Scientist: How does a small helical protein recognize a surface where greasy side chains sit among charges and backbone groups that need hydrogen bonds? That is the problem posed by this site on a PRC-barrel domain-containing protein from Caldicellulosiruptor.

The target sequence is: MQVSFKRLKGRTAVLVDGRFLGNICNMFFLDSNIHGFQIQKNAIFRVPSNIYILANDVESVNNELLIVSRSVLYIEQSYLVKADEILSKEVIGEGGNLIGIVDDILFDSESLKITGYEVVESIWSYIKNKKIILSPEEIILKENKILS

The starting minibinder, 75 residues long, is: MTERERDRDRRLRRFFSRLERRTKRQAAERAARGEANPEEDAMLDVLEGAGQTLSIDDQLDVLRRARPELDRLEQ

Predicted structure:
């Protein structure tokens, strides 16, 4: 099943027994493989404790809910791409021409692999609900730009 | 307004700011090639003025109510 990170962001994460963990705030991946999620555990006045979900501990996920077997207090993330930083990045095509701006990241709920990037070329395209979907094989992630 | 709604609003503003800059850059590049589109330029001017006083949602409503020329601008 295809999942939208933009839709999933801010949604609920729960343990398999139904206990509330918090709200999804980020997703970490490398080479299109999702390594984990970051959960913001609500505290008084949004002074958060952050917890993390390893990909292997995901029981199920859709656009509305993340169900997991356990959480951890730390994930090594220095080498991982952070989905929240990819949203709104510019996509550069061959020859250096600008393709558009990332509006969403799509992934498969069973394999936990990135399946596509939704890209919007202009304000006019956005108003018309006109988007391009680029596969992970069509882009290269760089520090400040996405190359296509 | 909840914190979740504030987060969504901040992300939306960031997204549209970058998208607007890109759209203006494309229009300027077309103008430099002698391919300026007066309808596009007029709508960008409206958006720039509205952006000083209107929320992103209200700015989008202004553009959506614009004449059917929106359907011709990206082609």
């Amino acid at each position: 099943m295809q999942v939208s990170f933009k839709r999933l962001k801010g949604r609920t994460a729960v343990l398999v027994d139904g206990r509330f963990l918090g709200n999804i705030c980020n997703m970490f991946f490398l080479d299109s493989n999702i390594h984990g999620f970051q959960i913001q555990k609500n505290a008084i006045f949004r002074v958060p404790s952050n917890i993390y979900i390893l990909a292997n501990d995901v029981e199920s996920v859709n656009n509305e809910l993340l169900i997991v077997s356990r959480s951890v207090l730390y994930i090594e993330q220095s080498y991982l791409v952070k989905a929240d930083e990819i949203l709104s990045k510019e996509v550069i095509g061959e020859g250096g021409n600008l393709i558009g701006i990332v509006d969403d990241i799509l992934f498969d709920s069973e394999s936990l692999k990135i399946t596509g990037y939704e890209v919007v070329e202009s304000i006019w395209s956005y108003i018309k609900n006109k988007k391009i979907i680029l596969s992970p094989e069509e882009i290269i992630l760089k520090e400040n730009k996405i190359l296509s | 307004m909840t914190e979740r709604e504030r987060d969504r609003d901040r992300r939306l503003r960031r997204f549209f700011s970058r998208l607007e800059r890109r759209t203006k850059r494309q229009a300027a590049e077309r103008a430099a090639r002698g391919e300026a589109n007066p309808e596009e330029d007029a709508m960008l001017d409206v958006l720039e003025g509205a952006g000083q006083t209107l929320s992103i949602d209200d700015q989008l409503d202004v553009l959506r109510r614009a004449r059917p020329e929106l359907d011709r601008l990206e082609q």

Colleague: Every structure here, and every gain, loss or lack of change in affinity, is computed rather than measured. The binder's first helix lies across target strand residues, including Ile101 and Val120. Its second and third helices meet a helical stretch of the target bearing Ile123, Trp124, Tyr126 and Ile127. Each design is compared with the baseline, meaning the best so far, and a mutation carries forward only if it improves on that.

Scientist: What does Glu20Ala do in the binder's first helix?

Colleague: Predicted affinity increases greatly, and this design becomes the baseline. Glu20 rests against target Ile123, whereas alanine makes no lasting target contact. Elsewhere, binder Leu47 now meets target Trp124, and binder Leu63 meets Ile123 and Tyr126. Binder Glu40 loses its hydrogen bond to Trp124, and binder Leu60 its packing against Tyr126 and Ile127. Removing a carboxylate from beside a hydrophobic side chain probably saves the cost of stripping water from a charge.

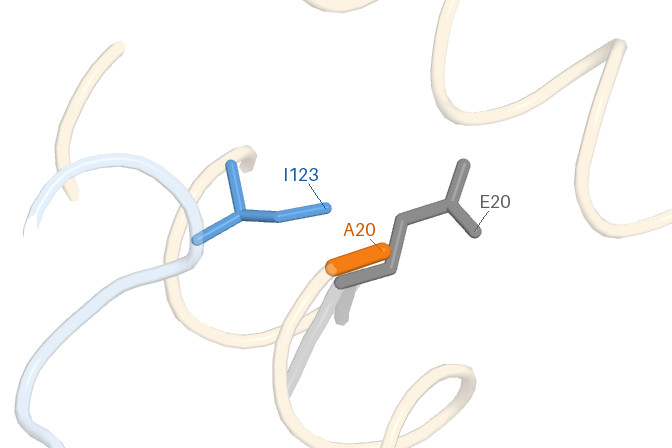
Glu20Ala beside target Ile123, with the old side chain gray, the new one orange and target residues blue. These views use one predicted model apiece and draw its polar contacts as dashes; the text goes by what most predictions agree on, which may be fewer bonds.

Scientist: And Gln26Asn, farther along that helix?

Colleague: Predicted affinity is essentially unchanged, so Gln26 stays. Glutamine only grazes the target loop at Glu121 and Ser122, and the shorter asparagine has no persistent contact. Binder Arg22 gains packing against Glu121, with no evident net benefit.

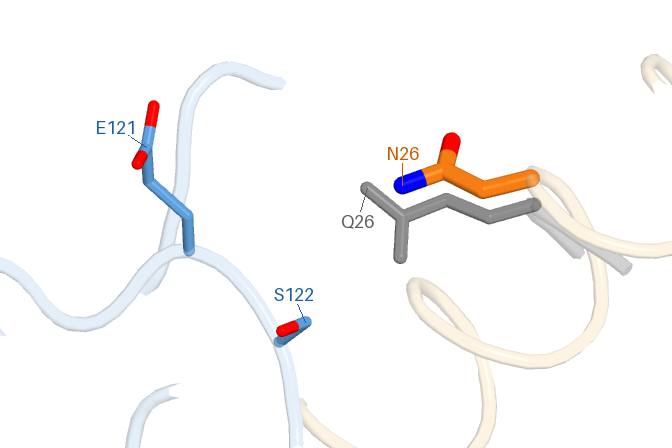
Gln26Asn with target Glu121 and Ser122.

Scientist: How does Phe15His in the first helix fare?

Colleague: It causes a large decrease in predicted affinity. Phe15 lies against target Ser88, Ile101, Asp103, Val120 and Tyr126. With histidine the binder cannot be placed reliably, so its contacts are unknown. A smaller, more polar ring is probably a poor substitute against the isoleucine, valine and tyrosine.

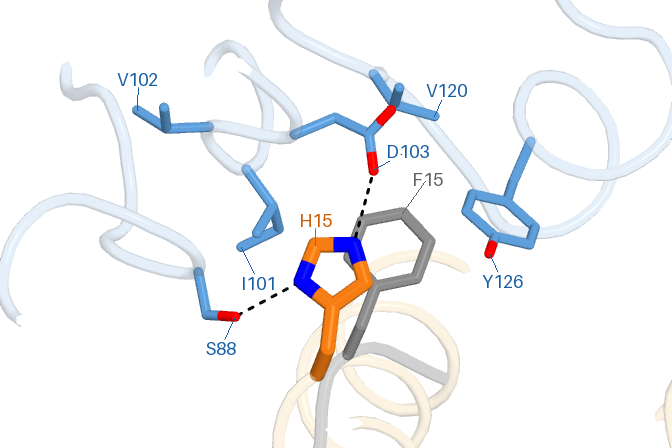
Phe15His with target Ser88, Ile101, Asp103, Val120 and Tyr126.

Scientist: What about Leu60Asp in the third helix?

Colleague: Predicted affinity decreases sharply. In the baseline Leu60 only brushes target Tyr126, and aspartate makes no stable contact, so the interface alone explains little. The leucine may support the binder's own packing, which a short, charged side chain would disturb.

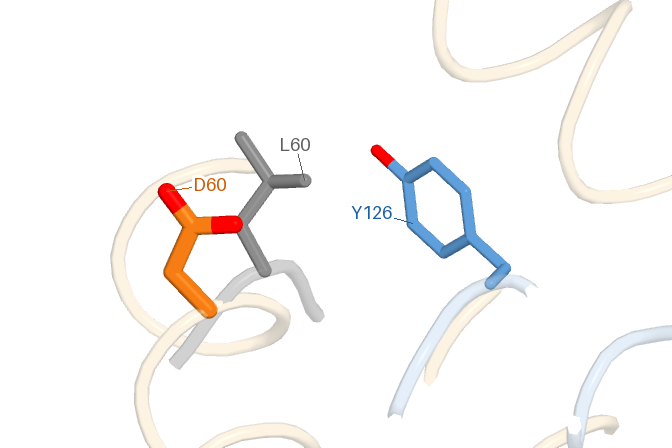
Leu60Asp with target Tyr126.

Scientist: What happens with Asp45Ala in the second helix?

Colleague: Predicted affinity holds steady, and the baseline stands. Neither residue keeps in touch with the target, so this negative charge appears to matter little.

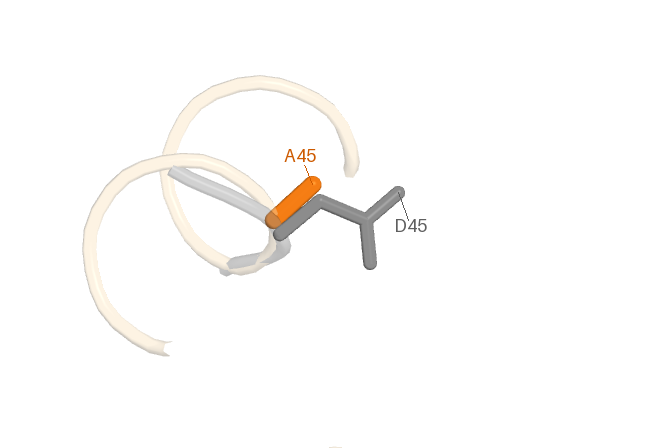
Asp45Ala, with no target residue near enough to draw.

Scientist: And the charge reversal Glu3Arg, at the start of the first helix?

Colleague: There is no appreciable change in predicted affinity, and the mutation is not kept. Glutamate has no regular partner on the target, while the longer arginine just reaches target Gln40 and Ala43. Such glancing contact seems to add little.

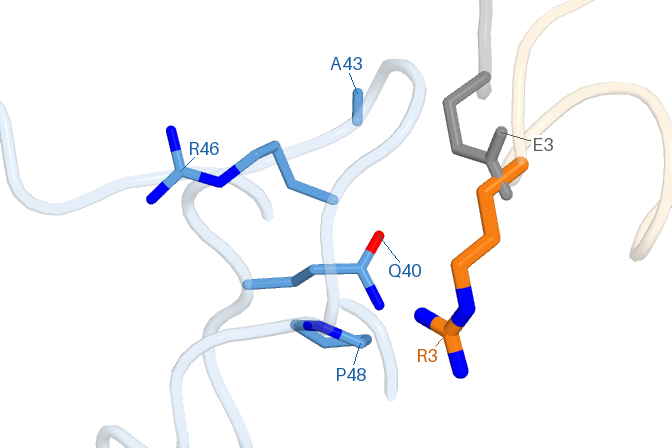
Glu3Arg with target Gln40, Ala43, Arg46 and Pro48.

Scientist: What follows from Thr23Tyr in the same helix?

Colleague: A large decrease in predicted affinity. Thr23 nestles against target Ser122, Ile123 and Trp124 and hydrogen-bonds to the Ile123 backbone. The tyrosine design has no dependable bound arrangement. Its ring is probably too bulky here, and would hold its hydroxyl too far out to replace the threonine's.

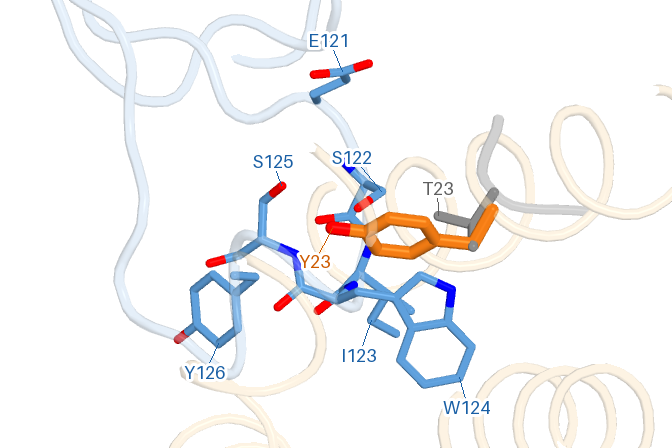
Thr23Tyr laid onto the baseline pose, with target residues Glu121 through Tyr126.

Scientist: How about Arg18Pro, also in the first helix?

Colleague: Predicted affinity decreases steeply. Arg18 touches target Ser88 and hydrogen-bonds to its backbone, while the proline design's position on the target is uncertain. Proline lacks the amide hydrogen that a helix needs, so it likely distorts the segment carrying binder Phe15 and Leu19.

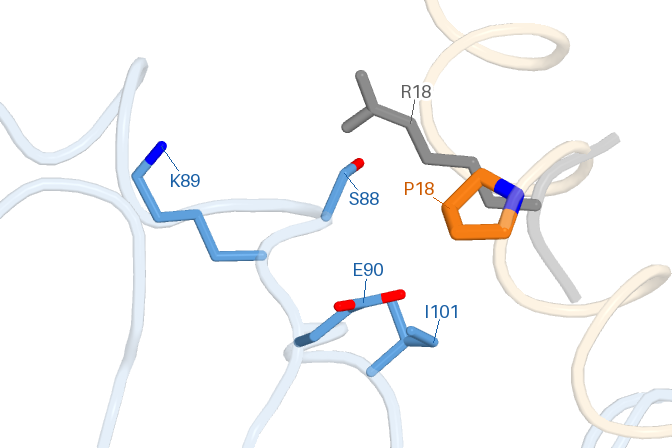
Arg18Pro with target Ser88, Lys89, Glu90 and Ile101.

Scientist: And Arg22Pro, one turn along?

Colleague: This design shows a large decrease in predicted affinity. Arg22 lies along target Leu98, Ile99, Gly100 and Ile101, and hydrogen-bonds to the backbones of Leu98, Ile99 and Glu121. Proline retains only packing against Leu98. Other contacts shift: binder Gln26 gains a hydrogen bond to the Glu121 backbone, for example, while binder Leu19 loses target Tyr126. Both the missing arginine bonds and helix strain could contribute.

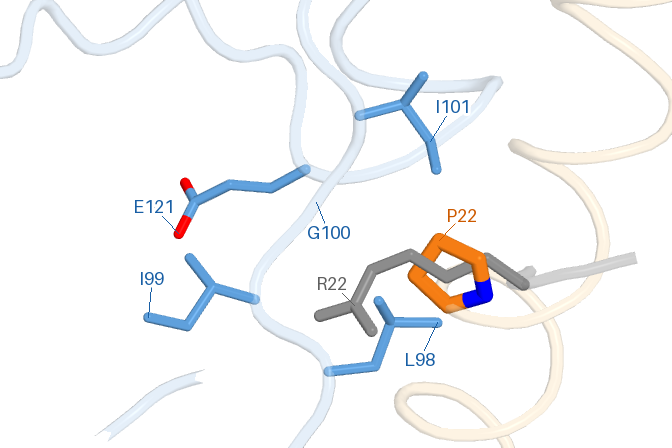
Arg22Pro with target Leu98, Ile99, Gly100, Ile101 and Glu121.

Scientist: What does Arg22Met do at that position?

Colleague: Predicted affinity again decreases greatly. Methionine suits a helix and fits against target Leu98, Gly100, Ile101 and Glu121, but its side chain cannot donate hydrogen bonds. New bonds from binder Gln26 to the Glu121 backbone and from binder Glu40 to target Trp124 do not compensate. Together, the two replacements suggest that arginine's bonds to the target backbone matter beyond its packing.

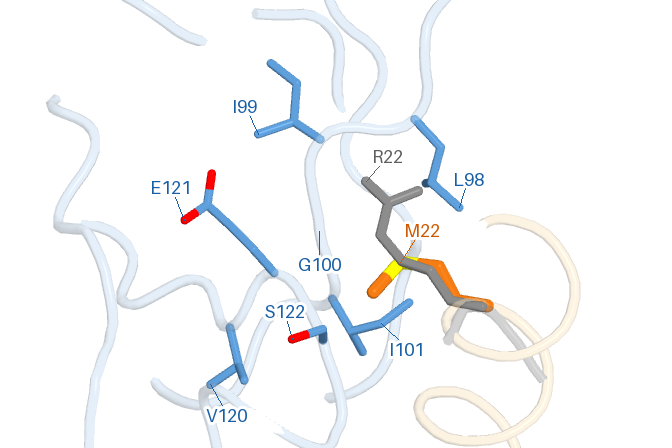
Arg22Met with target residues Leu98 through Ile101 and Val120 through Ser122.

Scientist: What about Glu35Asp, in a binder loop?

Colleague: Predicted affinity stays about level, so Glu35 remains. The mutation shortens the side chain and preserves its charge, at a position where neither version engages the target.

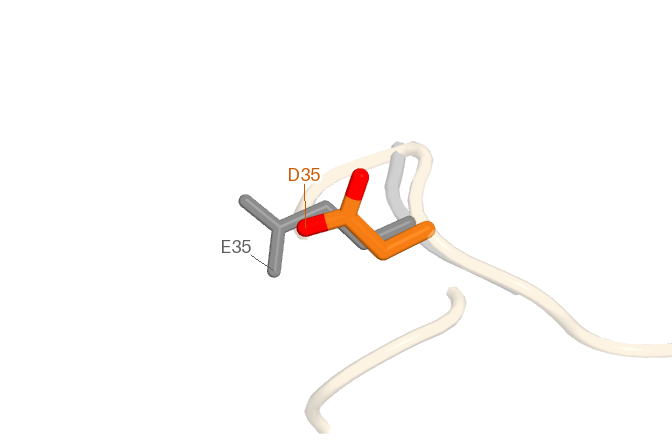
Glu35Asp, with no target residue close enough to show.

Scientist: Returning to the third helix, how does Leu60Ile fare?

Colleague: Predicted affinity decreases. Isoleucine sits against target Tyr126, which leucine only skims. Binder Phe15 also gains target Val102, and binder Phe16 and Ala20 gain Ile123. However, binder Leu47 loses Trp124, and binder Leu63 loses Ile123 and Tyr126. Branching close to the backbone may alter how the helices fit together, consistent with the structural role that the aspartate design suggests.

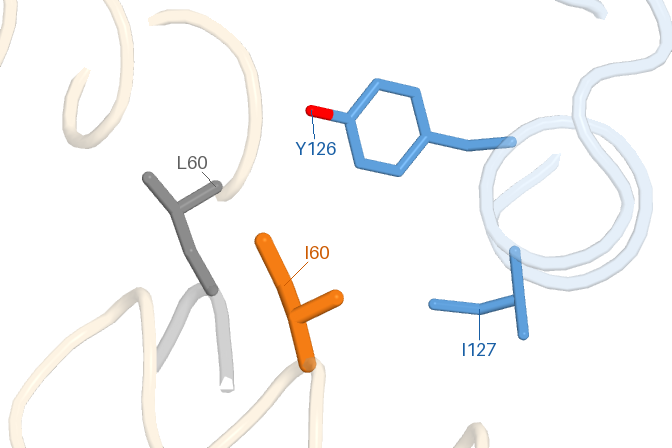
Leu60Ile with target Tyr126 and Ile127.

Scientist: And Arg14Met in the first helix?

Colleague: The effect on predicted affinity is neutral, and the baseline is retained. Both side chains lean on target Ser88, so this contact apparently does not need a positive charge.

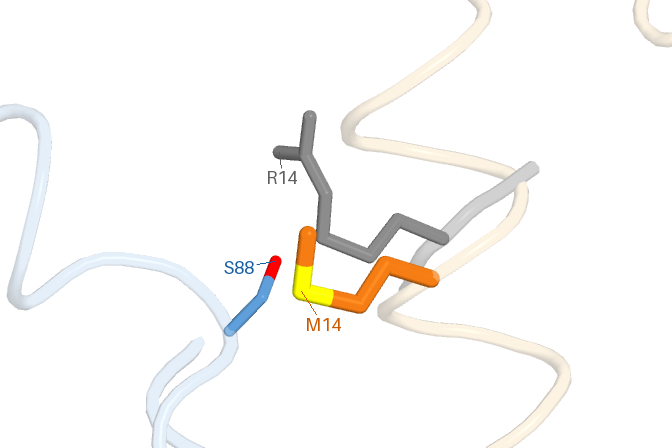
Arg14Met with target Ser88.

Scientist: What is the result of Thr23His?

Colleague: Predicted affinity decreases greatly. Threonine's fit against target Ser122, Ile123 and Trp124, with its backbone hydrogen bond, gives way to a complex too uncertain to interpret. Histidine can form hydrogen bonds, as tyrosine can, so the likely problem for both is the size and shape of a ring.

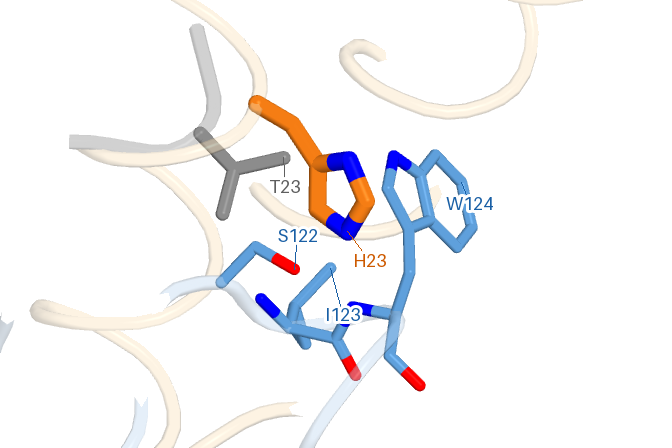
Thr23His laid onto the baseline pose, with target Ser122, Ile123 and Trp124.

Scientist: How does Leu19Ser, in the middle of the first helix, turn out?

Colleague: It brings a steep decrease in predicted affinity. Leu19 sits among target Ile101, Val120, Ser122, Ile123 and Tyr126, bridging the strands and the helical stretch. No trustworthy placement emerges for the serine design. A small polar residue would presumably leave this mostly hydrophobic space unfilled.

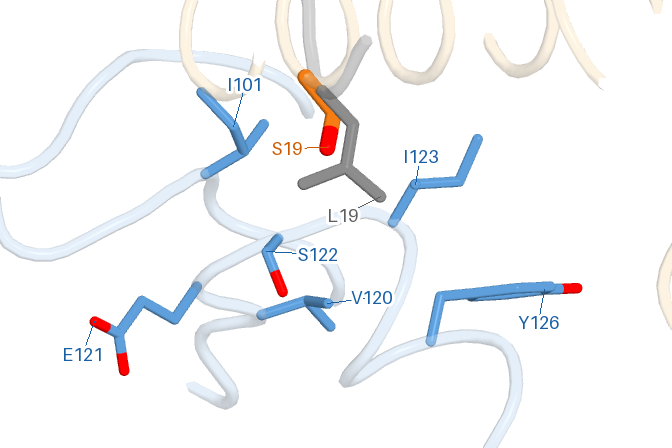
Leu19Ser laid onto the baseline pose, with target Ile101, Val120, Ser122, Ile123 and Tyr126.

Scientist: And Arg18Ala, next door?

Colleague: Predicted affinity increases, and the new baseline carries Glu20Ala/Arg18Ala. Arginine's packing and hydrogen bond with target Ser88 give way to alanine's contact with target Ile101. Binder Phe15 trades its packing against Ser88 for a backbone hydrogen bond, and binder Arg22 gains a salt bridge to target Glu90. Alanine favors a helix, and its small size may let neighbors settle better. This also suggests that proline's penalty here comes from its backbone geometry more than from losing arginine.

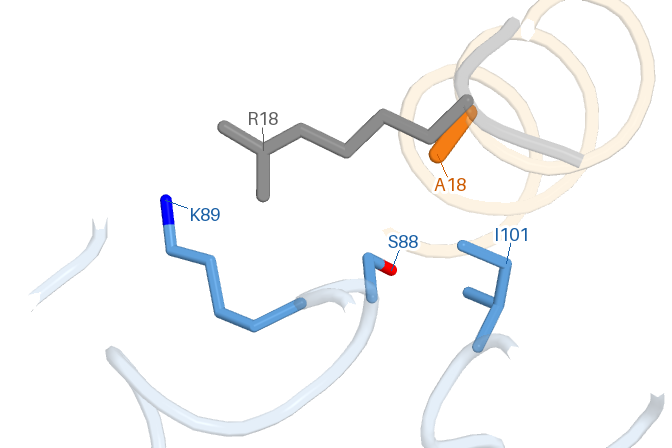
Arg18Ala with target Ser88, Lys89 and Ile101.

Scientist: From that baseline, what does Leu47Phe do in the second helix?

Colleague: There is a large decrease in predicted affinity. Leucine touches target Ile123 and Trp124, whereas phenylalanine keeps only Ile123. Binder Leu63 also loses Ile123 and Tyr126. The larger, rigid ring probably disrupts the way the second and third helices share this patch.

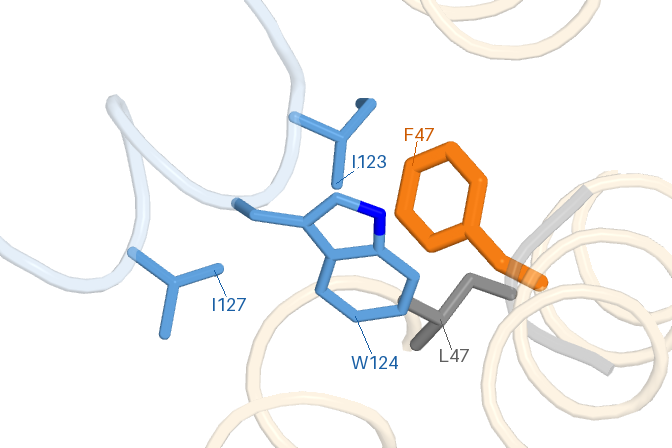
Leu47Phe with target Ile123, Trp124 and Ile127.

Scientist: What about Arg30Ile, late in the first helix?

Colleague: Predicted affinity decreases sharply. Arg30 has only a faint contact with target Trp124, and the isoleucine design cannot be positioned with confidence. The contacts do not explain so large an effect, though a branched, greasy residue might unsettle the helix.

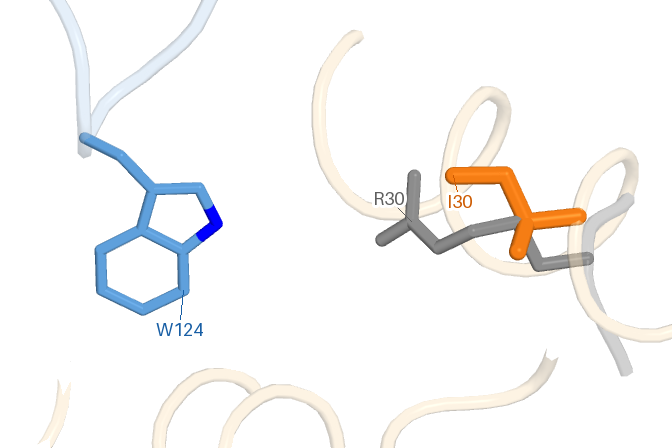
Arg30Ile with target Trp124.

Scientist: And Leu19Phe?

Colleague: The decrease in predicted affinity is large. Leucine fits among target Ile101, Val120, Ser122, Ile123 and Tyr126, but phenylalanine yields no reliable model of the complex. Taken with serine, this suggests a space that needs leucine's size and shape as well as its hydrophobicity.

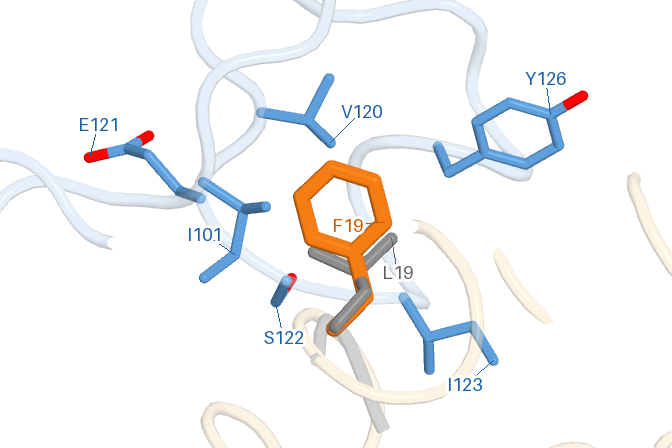
Leu19Phe laid onto the baseline pose, with target Ile101, Val120, Ser122, Ile123 and Tyr126.

Scientist: Which design is best overall?

Colleague: Glu20Ala/Arg18Ala, with a large increase in predicted affinity over the start and a confidently modelled interface.

Its sequence is: MTERERDRDRRLRRFFSALARRTKRQAAERAARGEANPEEDAMLDVLEGAGQTLSIDDQLDVLRRARPELDRLEQ

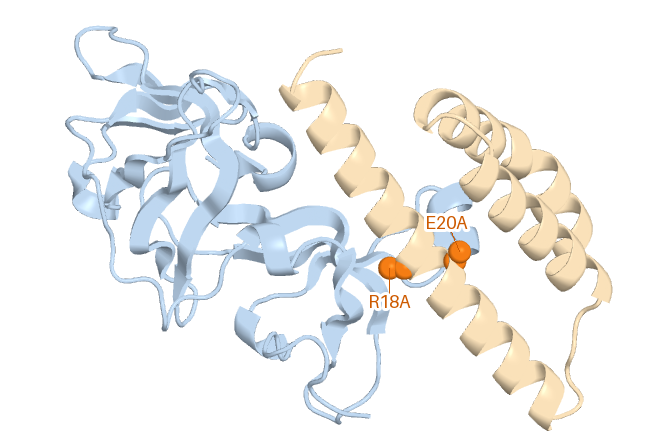
The whole final complex, with the target pale blue, the binder pale orange and the side chains of Glu20Ala/Arg18Ala as orange spheres.

Scientist: So what does this target want from a binder?

Colleague: The predictions favor a first helix with a nonpolar aromatic ring at position 15 and leucine at 19, together covering target Ile101, Val120 and Tyr126. They favor arginine at 22 and a compact threonine at 23 to hydrogen-bond to the target backbone. Alanine is preferred at 18 and 20, where removing a long, charged side chain helps even though it costs existing contacts.

In the best model, binder Met43, Leu44, Leu47, Leu63 and Leu70 surround the hydrophobic patch of target Ile123, Trp124, Tyr126 and Ile127. Salt bridges join binder Arg22 and Arg25 to target Glu90, binder Asp7 to target Lys9, and binder Glu74 to target Lys128, although no mutation isolates their value.

The predictions argue against proline in the contacting stretch of the first helix, rings at binder positions 19, 23 and 47, and more polar residues at 15 and 19. They also favor keeping Leu60 and Arg30 despite their light contact, while the mutations at 3, 14, 26, 35 and 45 make little difference. Above all, they favor closely fitted hydrophobic side chains beside well-placed hydrogen bonds to the target backbone.